The target is a DUF192 domain-containing protein from a Chloroflexota bacterium: MQDVLRLTKRDGTVVAQPLEVASNFIARGVGLMGRQRLPENGGLLIHDCNGIHMMFMRFPIDAVFVDKANVVLKTYERLLPWVGIVPLVWRADKVAELPVGTIRRHAIKPGDQLLVA

The starting design is a 69-residue minibinder with three helices: QSLLERRAEIVFDIFMRPKNPSPKTIRQMKEYARILEERVLPLYEGEKRRIMRKFIEKLREYIAELENQ

The site combines a helical stretch of the target, bearing Phe25, Ile26, Gly29 and Val30, with loops that present Met33, Gly34, His53, Met55, Phe56, Arg58 and the run from Trp82 to Pro87. Much of this surface is hydrophobic. All the structures and binding effects described here are computed, and none is measured. Each candidate makes substitutions in the current lead, the best binder so far.

What does Ile35Val/Ile63Val do to the starting design? Ile35, in helix 2, rests against target Ile26, while Ile63, in helix 3, has no lasting contact with the target.

Result: The pair is predicted to improve binding, and this candidate becomes the current lead. Val35 still reaches target Ile26, and binder Leu43 gains a backbone hydrogen bond to target Arg58. Smaller side chains may let the helices settle differently, but neither substitution is tested alone.

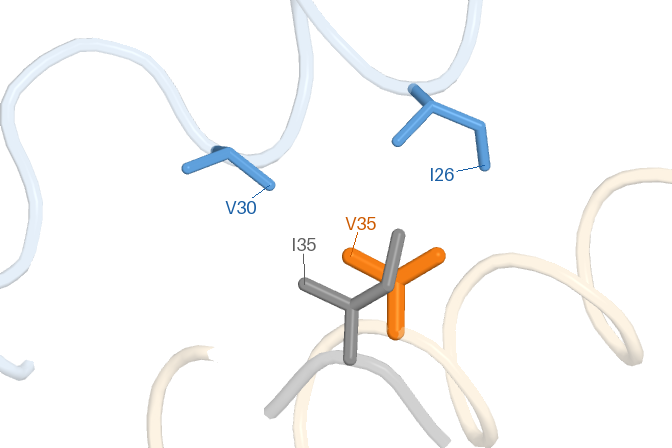
Ile35Val, with the old side chain in gray, the new one in orange, and target Ile26 and Val30 in blue. In every panel, a dashed line is a polar contact in that particular model; only those that persist from model to model count as bonds in the text.

How does Ala8Val/Leu36Phe/Lys48Ile fare? Ala8, in helix 1, touches target Met55; Leu36, in helix 2, grazes target Met33; and Lys48, in helix 3, lies against target Trp82.

Result: It is predicted to bind far worse and is dropped. Val8 adds target Phe56 and Trp82, Phe36 meets target Met33 and Phe56, and Ile48 keeps its partner. However, binder Tyr32 loses target Val30 and binder Ile51 loses target Trp82, so the added bulk may displace existing packing.

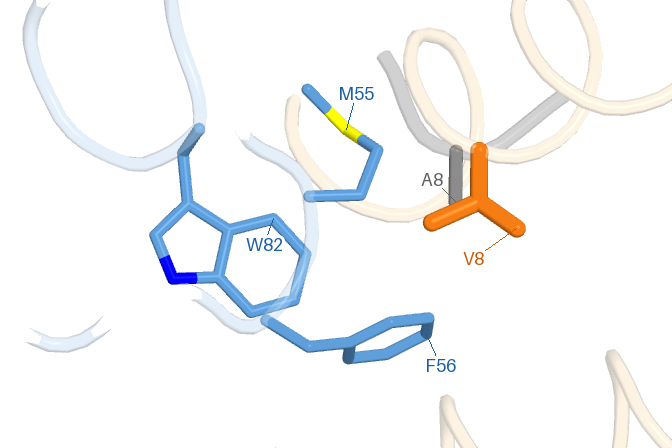
Ala8Val beside target Met55, Phe56 and Trp82.

Binder Glu31 and Val35 both touch target Ile26 from helix 2. What happens with Glu31Phe/Val35Tyr?

Result: The modelled interface deteriorates, so the current lead stays. Phe31 keeps target Ile26, while Tyr35 shifts to target Val30 and bonds to the backbone of target Met33. Binder Tyr32 loses that valine and binder Leu43 loses its hydrogen bond, suggesting that the new rings unsettle their neighbours.

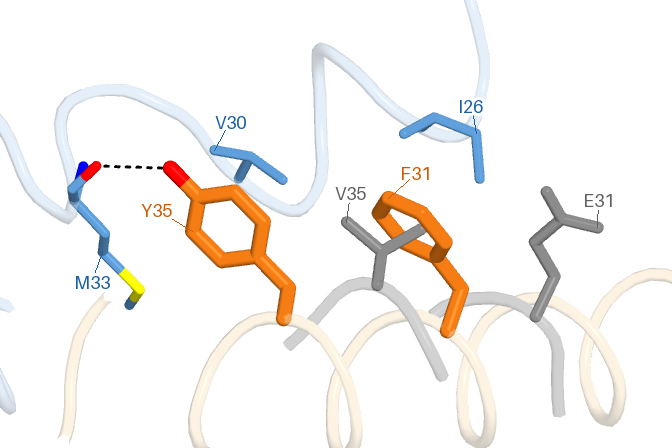
Val35Tyr and Glu31Phe with target Ile26, Val30 and Met33.

What about Gln28Glu/Leu43Gln, also in helix 2? Gln28 touches target Phe25, and Leu43 covers target Gly34 while bonding through its backbone to target Arg58.

Result: The candidate ranks about the same and is not kept. Both new residues preserve those contacts, plausibly because glutamate resembles glutamine in shape and a backbone bond needs no particular side chain.

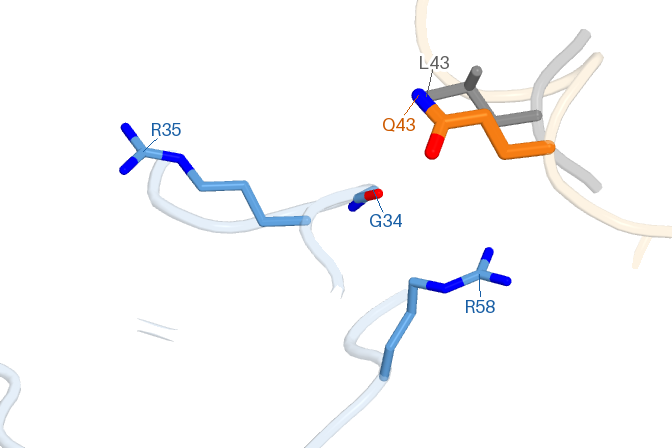
Leu43Gln near target Gly34, Arg35 and Arg58.

Where does Arg7Ile/Gln28Ile/Met29Asn/Tyr44Glu land? Arg7 touches target Val83 and Ile85, bonding to the former's backbone. Gln28 contacts target Phe25, which Met29 only brushes. Tyr44, in a binder loop, lies among target Gly34, Phe56, Arg58 and Trp82 and bonds to the backbone of the first two.

Result: It ranks worse and is set aside. Ile7 meets target Met55 and Val83, Ile28 keeps its partner, and Asn29 makes no stable contact. Glu44 forms a salt bridge with target Arg58, probably a poor exchange for the tyrosine's packing and hydrogen bonds. Binder Tyr32 also shifts, bonding to target His53 instead of Gly29.

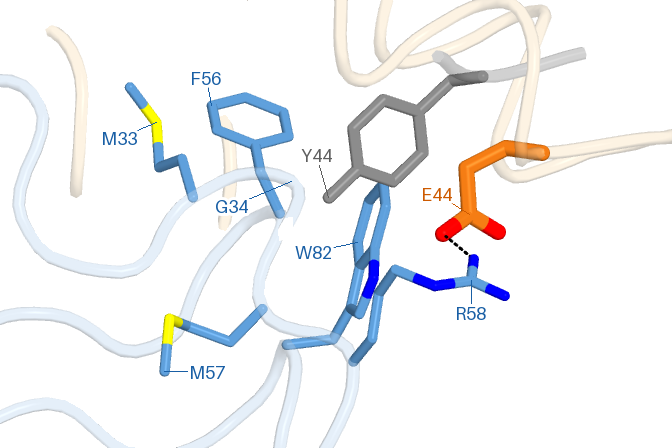
Tyr44Glu among target Gly34, Phe56, Arg58 and Trp82.

What follows from Gln28Asp/Val40Leu/Phe55Tyr? Gln28 touches target Phe25; Val40, in helix 2, only skims target Val30 and Met33; and Phe55, in helix 3, meets target Phe56.

Result: Predicted to bind better, this becomes the current lead. Leu40 now sits against target Val30 and Met33, Asp28 and Tyr55 keep their partners, and binder Met29 settles onto target Phe25. Leucine's longer reach may fill a hydrophobic gap, though the gain belongs to the whole set.

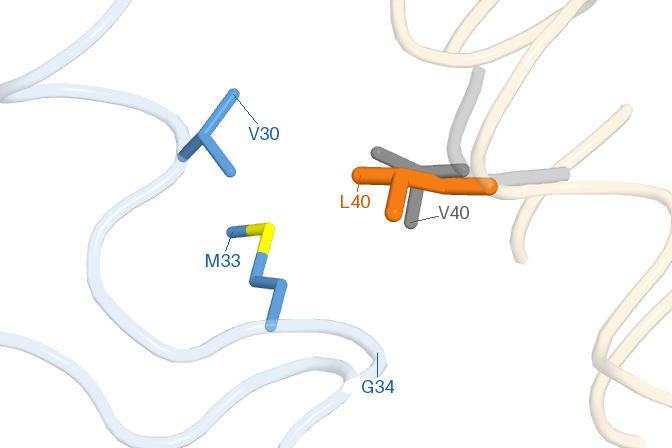
Val40Leu facing target Val30, Met33 and Gly34.

Binder Tyr32 spans target Phe25, Ile26, Gly29 and Val30, bonding to the glycine's backbone, and binder Ile51 touches target Trp82. How does Tyr32Phe/Ile51Val compare?

Result: Predicted binding is essentially unchanged, and the current lead stands. Phe32 gives up the hydrogen bond and target Phe25 but holds the rest, while Val51 keeps its contact. The ring seems to matter more here than the hydroxyl.

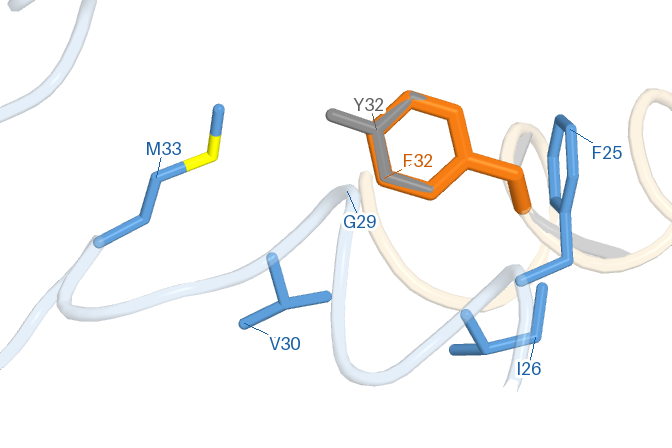
Tyr32Phe with target Phe25, Ile26, Gly29 and Val30.

What would you expect of Met29Val/Tyr32Leu/Leu40Val/Tyr44Ile? Met29 touches target Phe25, Tyr32 spans the target helix, and Leu40 meets target Val30 and Met33. Tyr44 contacts target Phe56 and Trp82 alongside its bonds to the target backbone.

Result: These substitutions are predicted to impair binding severely and are discarded. Val29 and Ile44 scarcely reach the target, Leu32 and Val40 both miss target Val30, and the hydrogen bonds of both tyrosines vanish. The smaller side chains probably leave the interface underfilled.

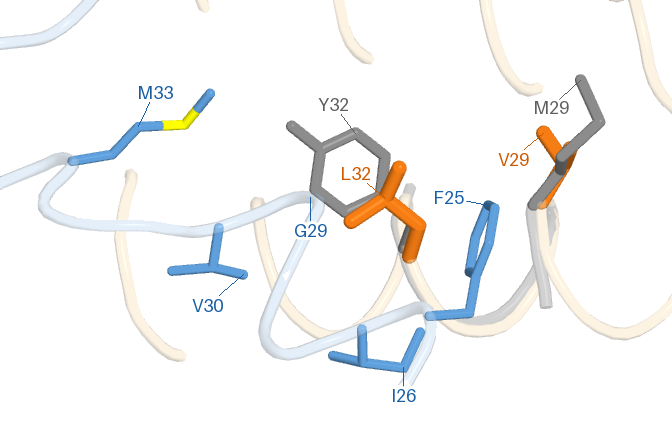
Tyr32Leu and Met29Val near target Phe25, Ile26, Gly29 and Val30.

How does helix 2 respond to Thr25Trp/Asp28Trp/Met29Leu/Leu40Asn? Binder Asp28 and Met29 touch target Phe25, binder Thr25 grazes it, and Leu40 contacts target Val30 and Met33.

Result: The modelled interface deteriorates sharply, and nothing is kept. Trp25 and Leu29 find no lasting partner. Trp28 bonds to the target backbone and covers target Phe25, Ile26 and Gly29, apparently crowding out binder Tyr32, which loses interactions there. Asn40 trades hydrophobic packing for a bond to the backbone of target Met33.

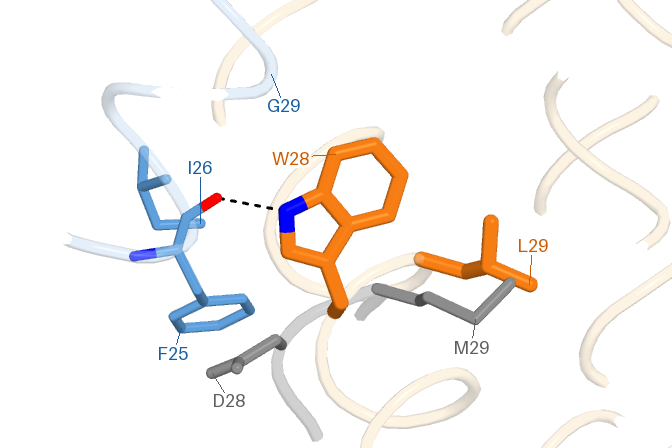
Asp28Trp and Met29Leu beside target Phe25, Ile26 and Gly29.

What is the effect of Arg7Leu/Glu61Ala? Arg7, in helix 1, touches target Val83 and Ile85 and bonds to the valine's backbone, while Glu61, in helix 3, makes no stable contact.

Result: The ranking hardly moves, so the current lead remains. Leu7 retains only its packing against target Val83, and Ala61 stays off the interface. The arginine's hydrogen bond appears dispensable in this setting.

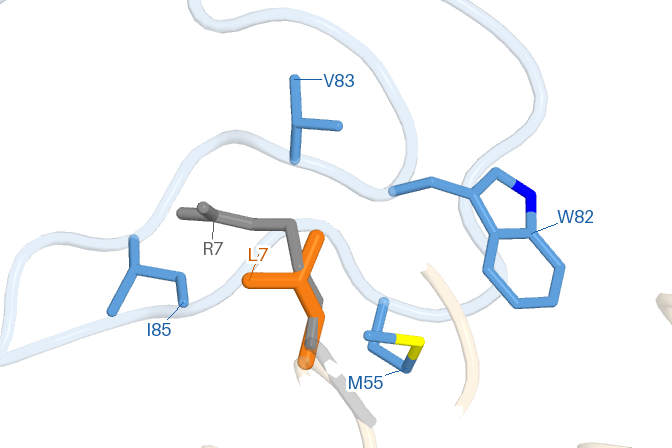
Arg7Leu with target Met55, Trp82, Val83 and Ile85.

Binder Ile14 touches target Pro87, binder Phe15 lies along target Gly51, Ile52 and His53, and binder Leu36 brushes target Met33. What comes of Ile14Leu/Phe15Gln/Leu36Trp?

Result: This candidate ranks far worse and is dropped. It cannot be placed reliably on the target, so contacts offer no explanation. Losing the ring at binder position 15 and adding bulk at 36 are both possible causes.

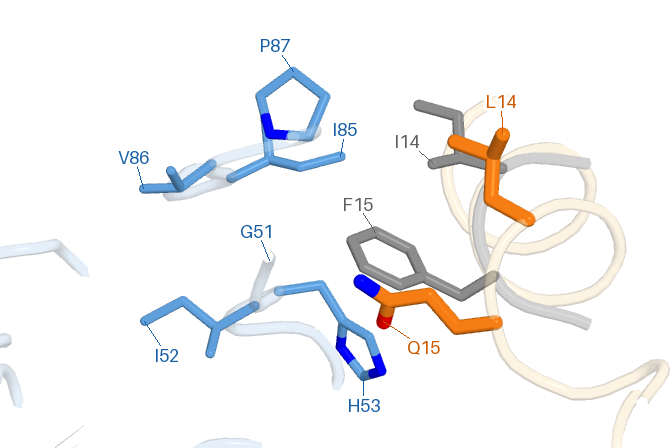
Phe15Gln and Ile14Leu with target Gly51, Ile52, His53 and Pro87.

And Tyr32Ile/Leu43Met? Tyr32 covers the target helix from Phe25 to Val30, while Leu43 touches target Gly34 and bonds to target Arg58.

Result: The pair is predicted to bind far worse, leaving the current lead in place. Met43 reproduces the leucine's contacts, but Ile32 reaches only target Phe25 and Ile26, and binder Val35 loses the latter. The missing ring is the likelier cause.

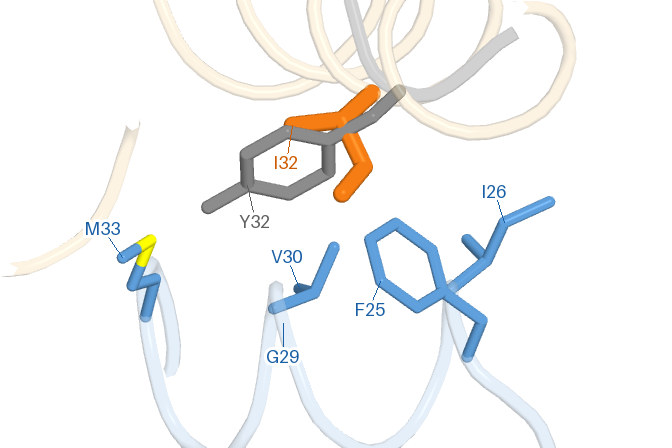
Tyr32Ile opposite target Phe25, Ile26, Gly29 and Val30.

Where does Glu31Asn/Ile51Gln/Met52Ile rank? Glu31 touches target Ile26, and in helix 3, Ile51 meets target Trp82 and Met52 meets target Phe56.

Result: It ranks far worse and is not carried forward. Asn31 nearly loses its partner, Gln51 contacts target Met55 and Trp82, and Ile52 keeps target Phe56. These contacts hardly explain so large a fall, though burying a polar amide among hydrophobic groups may be costly.

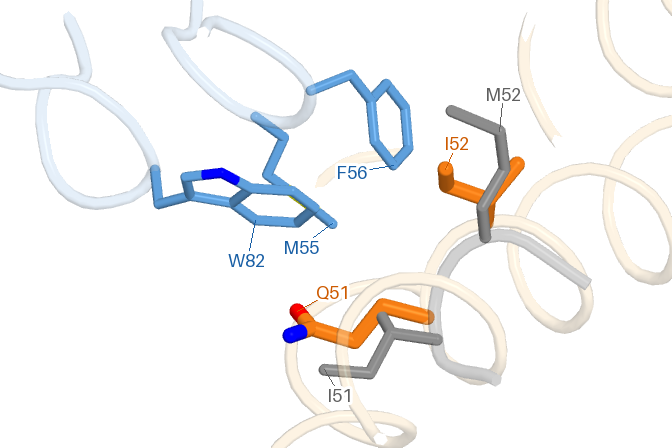
Ile51Gln and Met52Ile beside target Met55, Phe56 and Trp82.

What does Val11Gln/Met29Tyr/Leu43Trp/Tyr44Trp bring? Val11, in helix 1, sits among target His53, Met55 and Ile85. Met29 touches target Phe25, Leu43 covers target Gly34, and Tyr44 bonds to the backbone of target Gly34 and Phe56.

Result: The set is predicted to impair binding and is discarded. Gln11 bonds to target His53 but loses target Ile85, Tyr29 keeps its partner, and Trp43 adds packing against target Arg58. Trp44 spreads across target Phe56, Met57, Arg58 and Trp82 without the tyrosine's hydrogen bonds, which wider contact may not replace.

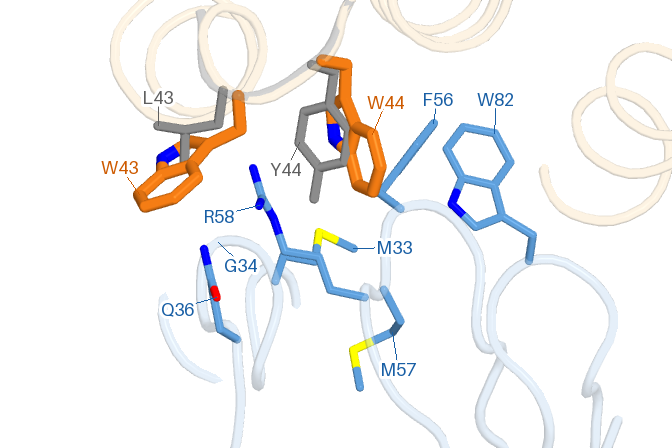
Tyr44Trp and Leu43Trp among target Gly34, Phe56, Met57, Arg58 and Trp82.

How about Leu4Tyr/Phe15Trp/Tyr32Arg/Ile51Val? Leu4 and Ile51 both touch target Trp82, Phe15 lies along target Gly51 to His53, and Tyr32 spans the target helix.

Result: The modelled interface deteriorates greatly, so the current lead holds. Tyr4 and Val51 keep their partner. Trp15 extends to target Ile85, Val86 and Pro87, where binder Val11 and Ile14 lose contacts. Arg32 retains only target Phe25, again suggesting that this helix suits an aromatic ring.

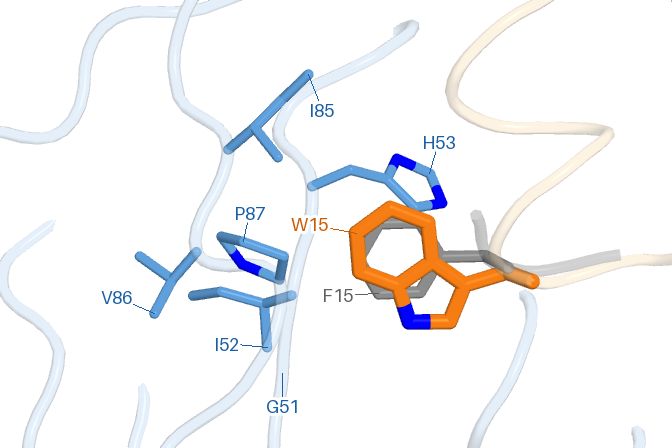
Phe15Trp with target Gly51 to His53 and Ile85 to Pro87.

Binder Ala8 touches target Met55, binder Ile10 skims target Ile85, and binder Lys48 rests on target Trp82. What changes with Ala8Leu/Ile10Trp/Lys48Met?

Result: Predicted binding stays about level, and the substitutions are not kept. Leu8 and Met48 hold the same partners, and Trp10 engages target Ile85 more fully. Losses may offset this, since binder Val11, Ile14 and Tyr44 part from target Ile85, Pro87 and Trp82, respectively.

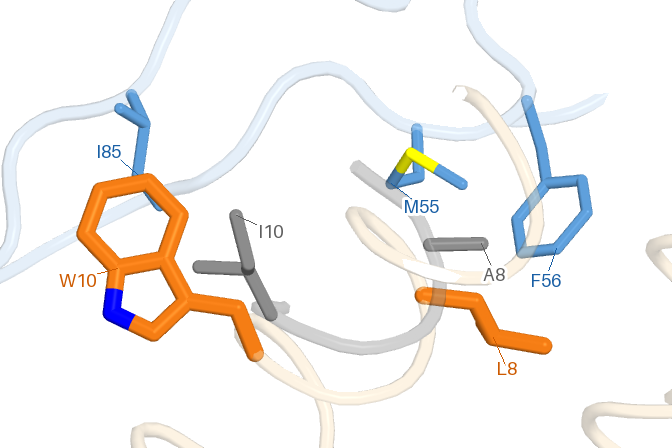
Ala8Leu and Ile10Trp near target Met55, Phe56 and Ile85.

What would you predict for Pro18Gln/Tyr32Phe/Lys48Gly/Ile51Val? Pro18, in a binder loop, has no lasting target contact, Tyr32 covers the target helix, and Lys48 and Ile51 touch target Trp82.

Result: The modelled interface improves, making this the current lead. Gln18 brushes target Phe25, and Phe32 holds target Ile26, Gly29 and Val30. Gly48 makes only faint contact, Val51 moves to target Phe56, and binder Arg7 gains target Met55 and a bond to the backbone of target Trp82. Since Tyr32Phe/Ile51Val alone is neutral, the gain probably involves Gln18, Gly48 or both, perhaps by letting the helices reseat.

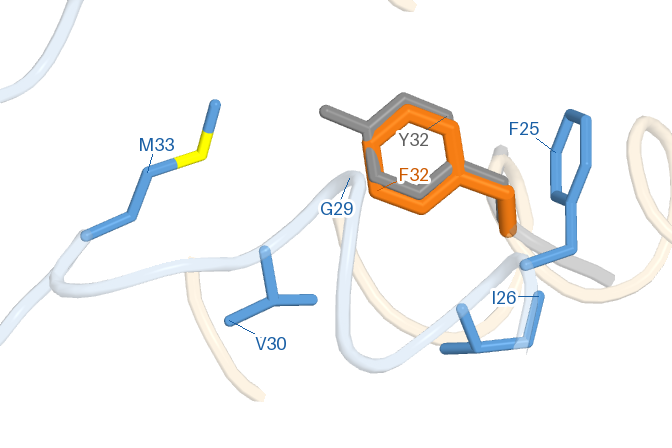
Tyr32Phe alongside target Phe25, Ile26, Gly29, Val30 and Met33.

How does Arg7Leu/Ile14Leu/Asp28Val/Leu40Ile compare? Arg7 touches target Met55 and Val83 and bonds to the backbone of target Trp82 and Val83. Ile14 grazes target Ile85, Asp28 meets target Phe25, and Leu40 contacts target Val30 and Met33.

Result: It is predicted to bind worse and is dropped. Leu7 keeps the packing without the bonds, Leu14 remains marginal, and Val28 adds target Ile26. Ile40 only skims its partners. Because Arg7Leu is tolerated in an earlier lead, looser packing at binder position 40 is a plausible cause, though the arginine may matter more now.

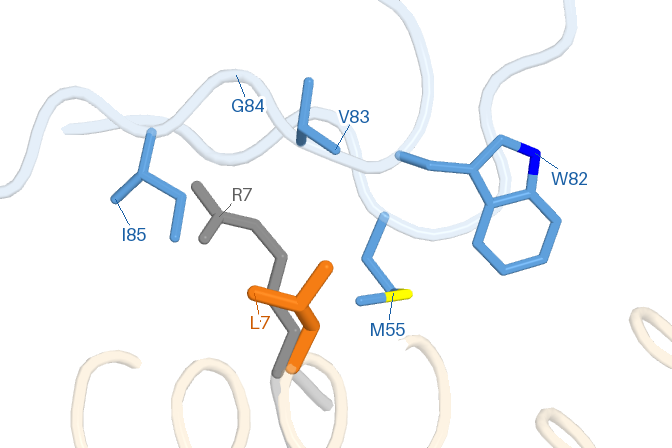
Arg7Leu beside target Met55, Trp82, Val83, Gly84 and Ile85.

The best design overall combines Ile35Val/Ile63Val, Gln28Asp/Val40Leu/Phe55Tyr and Pro18Gln/Tyr32Phe/Lys48Gly/Ile51Val. It ranks far better than the start, and its interface is predicted with confidence.

Its sequence is: QSLLERRAEIVFDIFMRQKNPSPKTIRDMKEFARVLEERLLPLYEGEGRRVMRKYIEKLREYVAELENQ

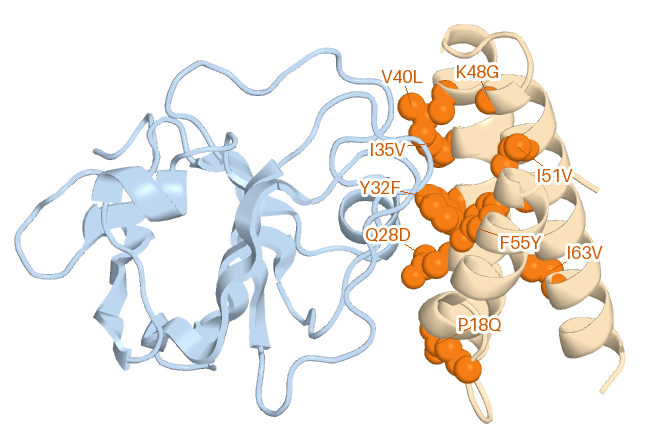
The final complex, with the target in pale blue, the binder in pale orange, and side chains that differ from the start as orange spheres.

What, then, does this target want? With substitutions tested only in groups, the preferences are inferences. On the binder, the predictions favor phenylalanine or tyrosine at 32 against the target helix, leucine at 40 reaching target Val30 and Met33, and tyrosine at 44 bonding to the backbone of target Gly34 and Phe56. They also favor keeping Val11 and Phe15 around target His53, a compact Val35 beside target Ile26, and largely hydrophobic side chains at 51, 52 and 55 around target Phe56. Binder positions 7, 43 and 48 tolerate some variety.

The predictions disfavor nonaromatic residues at binder position 32, polar amides at 11, 15, 40 or 51, and large rings at 28, 35 or 36. An added contact or salt bridge is not expected to help when it costs the packing already in place.